# Side-chain choices in an antibody against YtxJ

Target, the bacillithiol system redox-active protein YtxJ from Bacteroidota: MGWFSTNNKSSFNWLVIQDDLSYGEAIQKSYEEKVLIFKHSTRCSISSMALNRIESNEPAQIKACYYLDLIKYRSISNKIEVDFQVKHESPQVLVIENGKCIYHTSHNDISWSKIP

Starting antibody Fv: VH: QVQLVQSGAEVKKPGSSVKVSCKASGGTSTDYILSWVRQAPGQGLEYLGEVDSYDGQINYNKKFKGRVTITADKSTSTAYMELSSLRSEDTAVYYCAREDLPDSGDDEFKEYWGQGTMVTVSS VL: DVVMTQSPLSLPVTLGQPASISCRSSQSLYDGFDRGFLNWFQQRPGQSPRRLIYKVSNRDSGVPDRFSGSGSGTDFTLKISRVEAEDVGVYYCMQELSTPLTFGQGTKLEIK

In silico complex, binder last:
């Protein structure tokens, strides 16, 4: 039985990008430590599997992990594409360091083993 | 005001394919999710798959194991669903449904349904 | 796949009385941000489905306020405060947390 589980996503600490302010905060944070931005679509099974894969493994490499809801905040997804010159994909992970995208990947390649 | 108009009813033999069209008219939104849902006579609703207009991402119900192909032609505002290797249990009304996502000034999700396309598979 | 189970499957109701339809999912429909992914649809006889409620409790535009949705976790309810003749039809819950999107079996509402 798993209708009511607290051992699910609740143990992973996502920071949320939902507006220009929170997006700017994520970029500012990248000057202190690496930042991960996960672009997620709830309507995409590959995105859901990738999200579960990231959430199921405790993050040791990057502590500032940001979640972007692609269904609700497409305008911010567009800004990310322009700002970092990385073609949008769903799902997509970007690693930002000192305001620059140093790594990005998408779809089934999203895993902690591949994230620097 | 978006209207979804589907292609007409079809009668097909087992083993053949059917391609149902769904043409959108009215409205100006280019940011939507278009889904295909079927309903066998006297039965409930079953999801076939969807396409997201934003990036062209398609999701299929794996129950159909590659028999469903969803495509869209943005130049004609028309979406298509093709179901191959038809069997008698594929007899159903096939609907397209579209959810227009809110723009920055409007947080309301708007939903529209086509009139349905009856597909009859008879041996 | 997420299994959606509705009850009752047949719901005869006296005109003007309340009606309540239950929907249960095989897993939580809430994400890690406390957002619920459960919708309710109405299908009148001979018509295409129409969404009534999205995200658990939000009424779609043009839906009368006698319709309300509620729920948490895996248990959801659609209520009609006073059933009217035009409410006759089949009601479906649907989850959109994960693909494939899945519907309940339907609840046929009739005036007795």
């Amino acid at each position: 039985m798993g209708w009511f589980s607290t051992n699910n996503k609740s143990s992973f600490n996502w920071l949320v990008i939902q507006d220009d302010l929170s997006y700017g905060e994520a970029i500012q944070k990248s000057y202190e430590e690496k930042v991960l931005i996960f672009k997620h679509s709830t309507r995409c099974s590959i995105s859901s599997m990738a999200l579960n894969r990231i959430e199921s493994n405790e993050p040791a490499q990057i502590k500032a992990c940001y979640y972007l809801d692609l269904i609700k905040y497409r305008s911010i997804s567009n800004k990310i594409e322009v700002d970092f010159q990385v073609k949008h994909e769903s799902p997509q992970v970007l690693v930002i360091e000192n305001g620059k995208c140093i790594y990005h990947t998408s779809h089934n390649d999203i895993s902690w083993s591949k994230i620097p | 005001q978006v209207q979804l108009v589907q292609s007409g009813a079809e009668v097909k033999k087992p083993g053949s394919s059917v391609k149902v069209s769904c043409k959108a008219s009215g409205g100006t939104s280019t940011d939507y999710i278009l889904s295909w849902v079927r309903q066998a006579p006297g039965q409930g609703l079953e999801y076939l798959g969807e396409v997201d207009s934003y990036d062209g991402q398609i999701n299929y119900n794996k129950k159909f194991k590659g028999r469903v192909t969803i495509t869209a032609d943005k130049s004609t505002s028309t979406a298509y669903m093709e179901l191959s290797s038809l069997r008698s249990e594929d007899t159903a009304v096939y609907y397209c449904a579209r959810e227009d996502l809110p723009d920055s000034g409007d947080d309301e999700f708007k939903e529209y349904w086509g009139q349905g396309t009856m597909v009859t598979v008879s041996s | 796949d997420v299994v959606m189970t509705q009850s009752p499957l047949s719901l005869p109701v006296t005109l003007g009385q309340p009606a309540s339809i239950s929907c249960r999912s095989s897993q939580s429909l809430y994400d890690g941000f406390d957002r619920g992914f459960l919708n309710w649809f109405q299908q009148r006889p001979g018509q295409s489905p129409r969404r009534l409620i999205y995200k658990v409790s939000n009424r779609d535009s043009g839906v009368p306020d006698r319709f309300s949705g509620s729920g948490s976790g895996t248990d959801f309810t659609l209520k009609i405060s006073r059933v009217e003749a035009e409410d006759v039809g089949v009601y479906y819950c649907m989850q959109e947390l994960s693909t494939p999107l899945t519907f309940g079996q339907g609840t046929k509402l009739e005036i007795k």

The site consists largely of target loops, with neighboring helix and strand residues. It offers charges at Arg43, Arg74 and Asp69, and nonpolar surface at Trp14, Val16, Tyr67 and Ile71.

Antibody residues carry H: (heavy chain) or L: (light chain), target residues have no prefix, and numbering is sequential along each chain. Each mutant is compared with the working design, the best so far. All structures and binding effects here are computed, not measured.

## 1. L:Phe37

Problem: L:Phe37 in CDR-L1 rests against Thr42. What does tyrosine in its place do?

Solution: The mutant ranks worse and is dropped. It has no reliable pose, but the added hydroxyl may lack room or a partner.

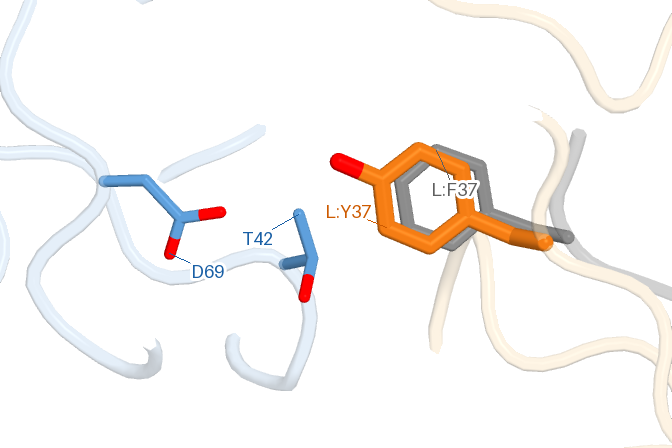
Tyrosine (orange) in place of L:Phe37 (gray), with target residues Thr42 and Asp69 (blue). Each close-up shows one of several predicted models, with close polar atoms joined by dashes; the text follows the consensus of the predictions, so the two can differ.

## 2. L:Arg35

Problem: L:Arg35 in CDR-L1 hydrogen-bonds to Tyr67 and forms a salt bridge with Asp69. How does lysine in its place fare?

Solution: Predicted affinity is about unchanged, and arginine stays. Lysine makes no lasting contact and the pose shifts, separating H:Leu101 from Ile71. New contacts may compensate: L:Asp31 hydrogen-bonds to Tyr67, while Lys72 pairs with L:Asp34 and meets H:Phe109.

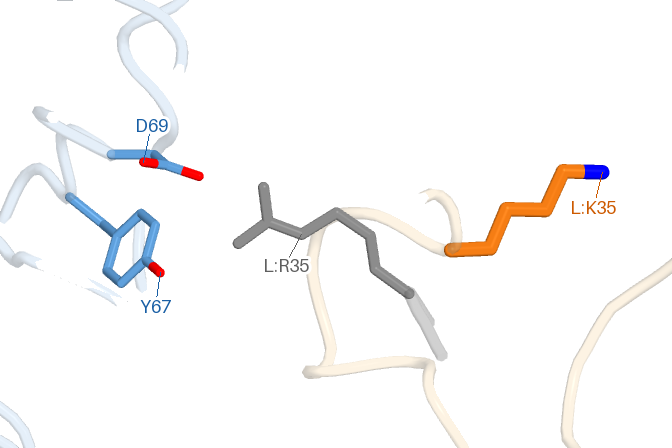
Lysine in place of L:Arg35, with Tyr67 and Asp69.

## 3. L:Glu96

Problem: L:Glu96 in CDR-L3 forms a salt bridge with Arg43. What follows from serine in its place?

Solution: Predicted affinity decreases, so glutamate remains. The pose is uncertain, but short, neutral serine presumably cannot replace the charge pairing.

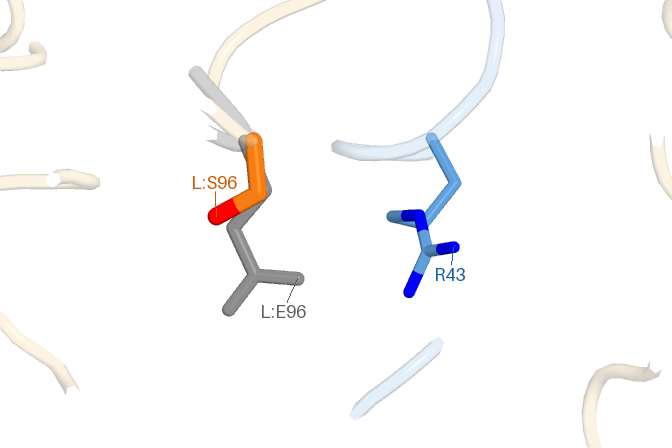
Serine in place of L:Glu96, with Arg43.

## 4. H:Asp52

Problem: H:Asp52 in CDR-H2 makes a salt bridge with Arg74. How does asparagine in its place rank?

Solution: It ranks far worse and is discarded. Asparagine keeps the shape and removes the charge, but without a dependable pose the cause remains open.

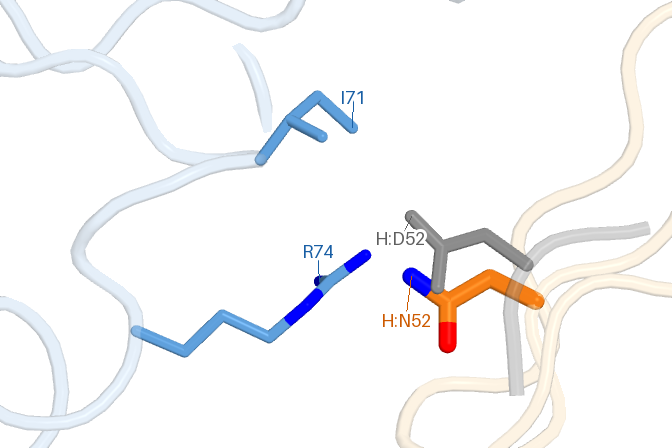
Asparagine in place of H:Asp52, overlaid on the working design's pose, with Ile71 and Arg74.

## 5. H:Gln57

Problem: H:Gln57 in CDR-H2 lies against Cys44. What happens with lysine in its place?

Solution: The mutant comes out far behind in the prediction, and glutamine stays. No clear pose emerges. An added positive charge may be poorly accommodated beside the loop carrying Arg43.

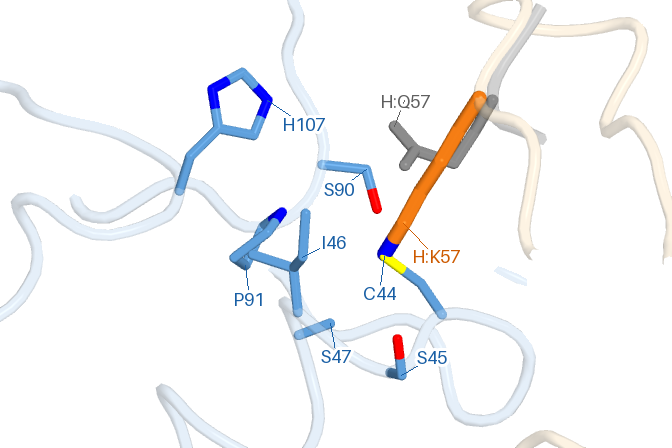
Lysine in place of H:Gln57, overlaid on the working design's pose, with nearby residues including Cys44, Ser45 and Ser90.

## 6. H:Leu101

Problem: H:Leu101 in CDR-H3 sits against Ile71 and Arg74. What is the effect of tryptophan in its place?

Solution: The mutation is computed to be strongly unfavorable and is rejected. The antibody cannot be placed with confidence; the indole is plausibly too bulky for the space leucine fills.

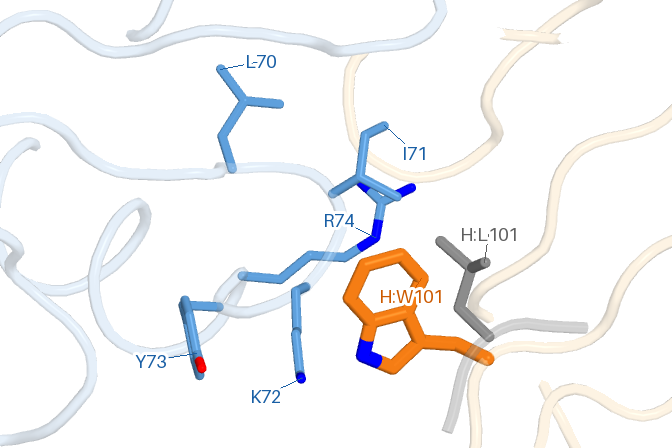
Tryptophan in place of H:Leu101, with the target stretch from Leu70 to Arg74.

## 7. L:Gly32

Problem: L:Gly32 in CDR-L1 only grazes Lys9. What does arginine in its place do?

Solution: Predicted affinity increases, and this mutant becomes the working design. L:Arg32 lies along Leu51 and Glu55, hydrogen-bonds to Asn52 and forms a salt bridge with Glu55. The gain likely comes from a long, positive side chain reaching an acidic patch that glycine cannot.

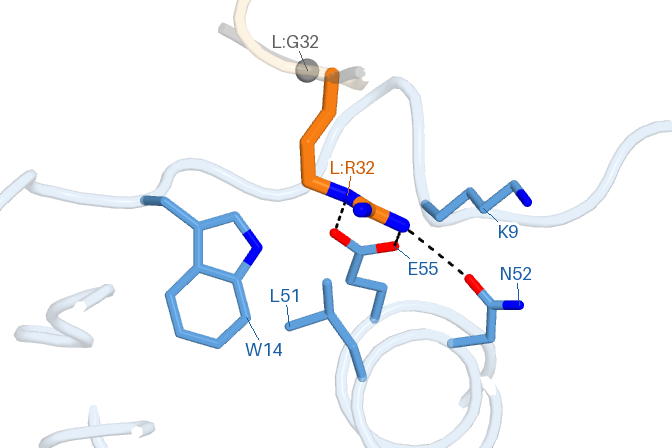
Arginine in place of L:Gly32, with Lys9, Trp14, Leu51, Asn52 and Glu55.

## 8. H:Ser104

Problem: H:Ser104 in CDR-H3 has no consistent target contact. How does glutamate in its place fare?

Solution: It ranks about level and is not adopted. Glutamate merely brushes Ser75, probably too lightly to matter.

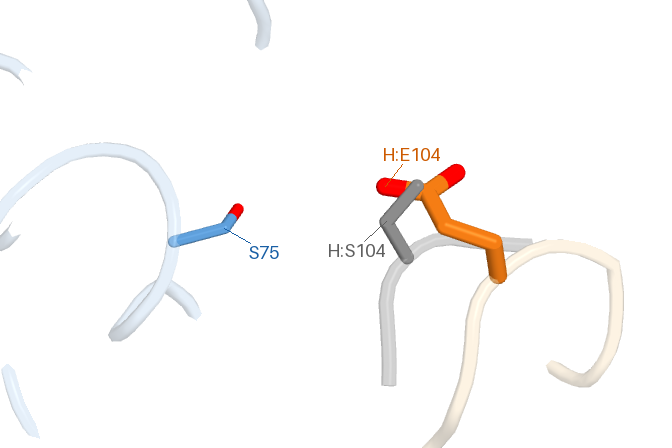
Glutamate in place of H:Ser104, with Ser75.

## 9. H:Ser35

Problem: H:Ser35 in CDR-H1 makes no sustained contact with the target. What comes of tryptophan in its place?

Solution: The prediction hardly moves, so serine stays. Tryptophan also fails to engage the target, which may explain why its bulk adds nothing.

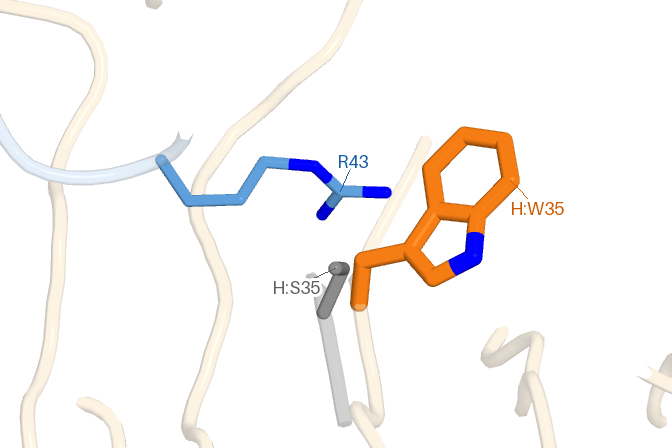
Tryptophan in place of H:Ser35, with Arg43.

## 10. H:Asp52

Problem: H:Asp52 still pairs with Arg74. How does phenylalanine in its place rank?

Solution: The mutant ranks better and becomes the working design, retaining L:Arg32. The ring settles against Arg43. Elsewhere, H:Asp31 gains a hydrogen bond to Asn78, H:Phe109 meets Lys72, and H:Tyr54 trades its hydrogen bonds to Ser77 and Asn78 for contact with Leu70. H:Glu50 loses its packing against Arg43.

The salt bridge at H:52 is therefore dispensable in the prediction. Nonpolar packing may repay its loss in a way that small, polar asparagine cannot.

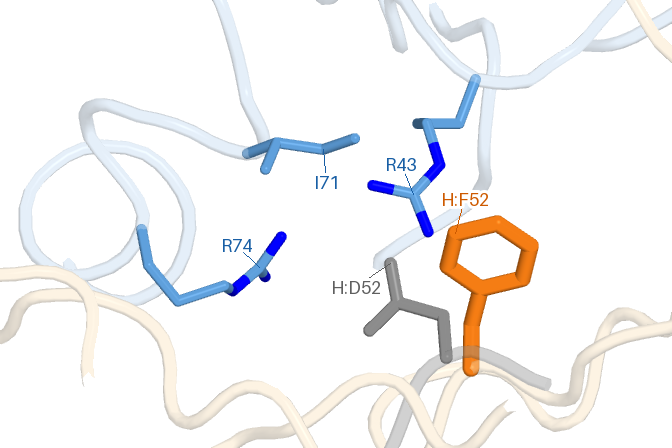
Phenylalanine in place of H:Asp52, with Arg43, Ile71 and Arg74.

## 11. L:Leu101

Problem: L:Leu101 in CDR-L3 touches Arg43. What happens with phenylalanine in its place?

Solution: It comes out ahead in the prediction and joins L:Arg32 and H:Phe52 in the working design. Contact with Arg43 persists, H:Gln57 gains a hydrogen bond to the Ser90 backbone, and H:Asp31 loses its bond to Asn78. A flat ring may suit arginine's planar, charged end better than branched leucine does.

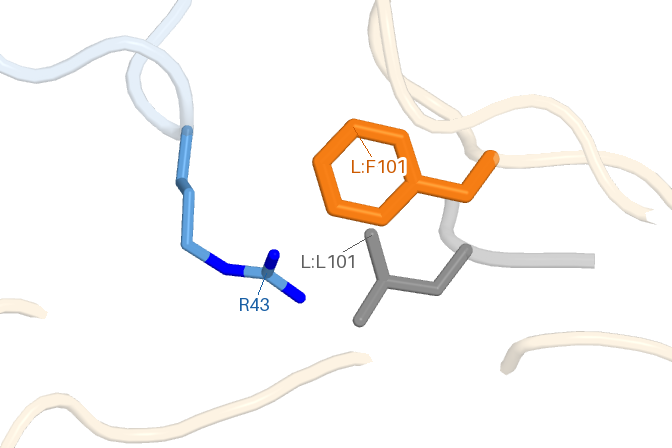
Phenylalanine in place of L:Leu101, with Arg43.

## 12. H:Asn59

Problem: H:Asn59 in CDR-H2 hydrogen-bonds to the Arg43 backbone. What does tyrosine in its place do?

Solution: The mutation is computed to be roughly neutral and is left out. Tyrosine leans on Cys44 instead, apparently an even exchange of hydrogen bonding for packing.

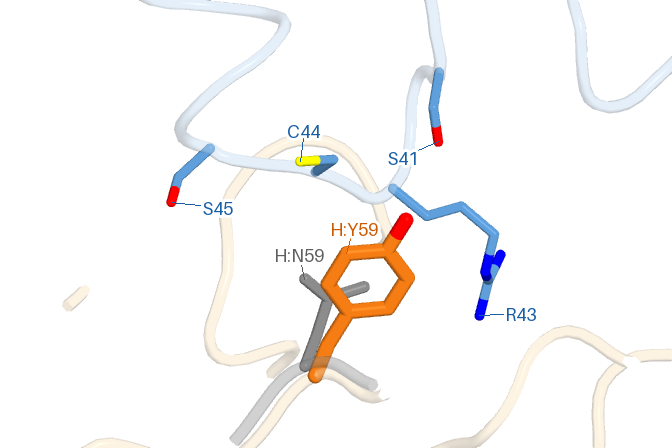
Tyrosine in place of H:Asn59, with Ser41, Arg43, Cys44 and Ser45.

## 13. H:Gly105

Problem: H:Gly105 in CDR-H3 makes glancing contact with Tyr73. How does methionine in its place fare?

Solution: Predicted affinity stays about the same, and glycine remains. Methionine finds no stable partner on the target, so its nonpolar surface probably goes unused.

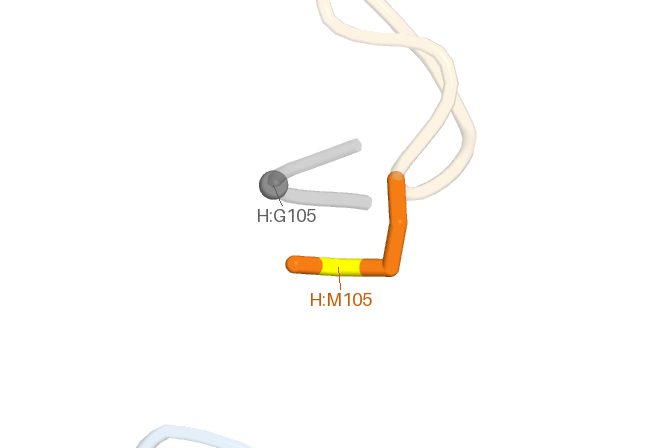
Methionine in place of H:Gly105, with no target residue near enough to show.

## 14. H:Asp31

Problem: H:Asp31 in CDR-H1 lies against Arg74 and forms a salt bridge with it. What follows from tryptophan in its place?

Solution: Predicted affinity decreases sharply, so aspartate is kept. There is no trustworthy pose to inspect; lost charge pairing, added bulk or both could be responsible.

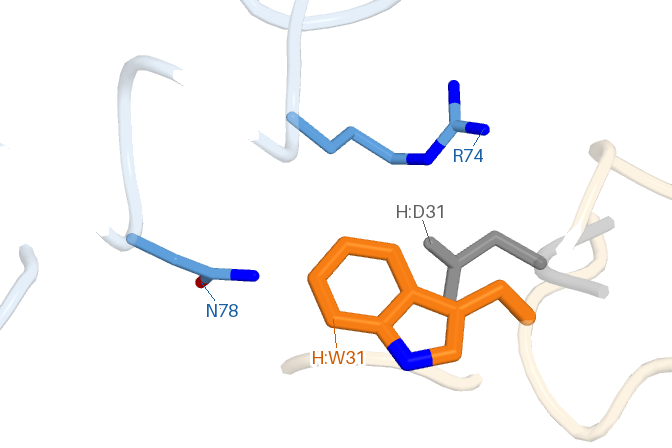
Tryptophan in place of H:Asp31, overlaid on the working design's pose, with Arg74 and Asn78.

## 15. L:Arg35

Problem: L:Arg35 retains its hydrogen bond to Tyr67 and salt bridge with Asp69. How does histidine in its place rank?

Solution: This mutant ranks far worse and is set aside. Its pose is unresolved. Since lysine is tolerated in the starting design, the position seems to need length and positive charge, which the shorter, mostly neutral histidine lacks.

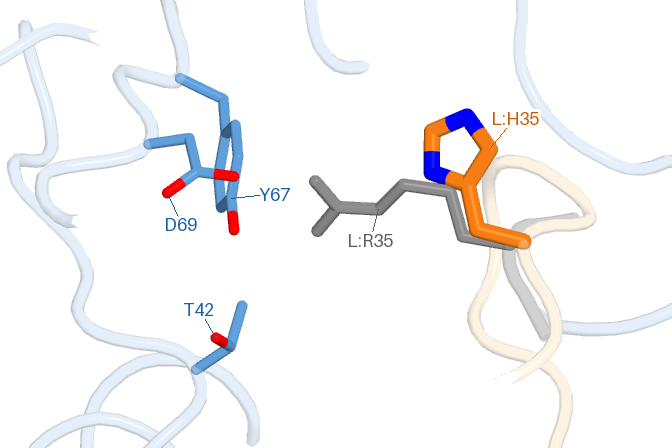
Histidine in place of L:Arg35, overlaid on the working design's pose, with Thr42, Tyr67 and Asp69.

## 16. L:Glu96

Problem: L:Glu96 still pairs with Arg43. What is the effect of aspartate in its place?

Solution: Aspartate falls far behind in the prediction, and glutamate stays. No convincing pose is found. The charge is preserved but the side chain is one carbon shorter, which, together with the serine result, suggests that reach matters.

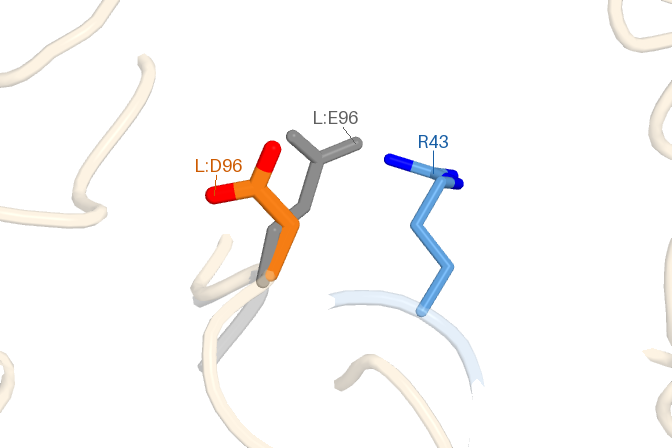
Aspartate in place of L:Glu96, overlaid on the working design's pose, with Arg43.

## The resulting design

Best design overall: VH: QVQLVQSGAEVKKPGSSVKVSCKASGGTSTDYILSWVRQAPGQGLEYLGEVFSYDGQINYNKKFKGRVTITADKSTSTAYMELSSLRSEDTAVYYCAREDLPDSGDDEFKEYWGQGTMVTVSS VL: DVVMTQSPLSLPVTLGQPASISCRSSQSLYDRFDRGFLNWFQQRPGQSPRRLIYKVSNRDSGVPDRFSGSGSGTDFTLKISRVEAEDVGVYYCMQELSTPFTFGQGTKLEIK

It carries arginine in place of L:Gly32 and phenylalanine in place of both H:Asp52 and L:Leu101. It ranks far better than the start, and its interface is predicted with moderate confidence. In this model H:Phe52 rests against Ile71 and Arg74 rather than Arg43, so the ring's exact partners are uncertain.

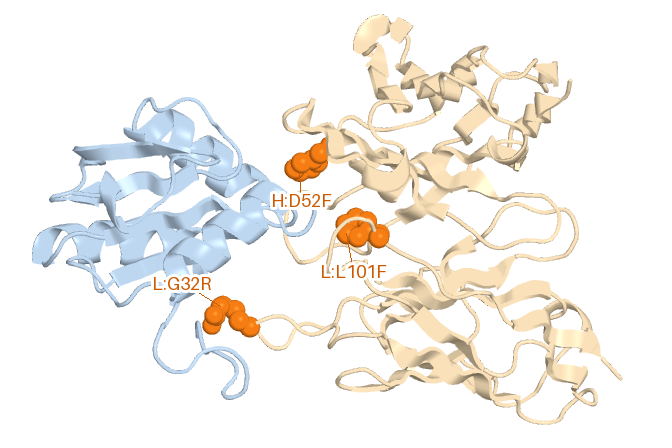
The whole final complex, with the target pale blue, the antibody pale orange and the side chains that differ from the start as orange spheres.

## What this target wants from a binder

The predictions favor surrounding Arg43 and Arg74 with both acidic and nonpolar side chains. Arg43 pairs with H:Glu50 and L:Glu96 and is flanked by H:Ile33 and L:Phe101. Arg74 pairs with H:Asp31 and lies against H:Phe52, H:Tyr54 and H:Leu101. Phenylalanine is the preferred residue among those tried at H:52 and L:101.

In CDR-L1, they favor long, positive side chains: L:Arg32 toward Glu55 and L:Arg35 toward Asp69. Between them, L:Phe33 covers Trp14, Val16 and Tyr67, although no mutant tests its contribution.

The predictions disfavor shortening L:Glu96 or placing tryptophan at H:31 or H:101. They also count against asparagine at H:52, lysine at H:57, histidine at L:35 and tyrosine at L:37, so a similar-looking residue is not necessarily a safe one. Larger side chains that find little or no target contact, as at H:35, H:104 and H:105, bring no predicted benefit.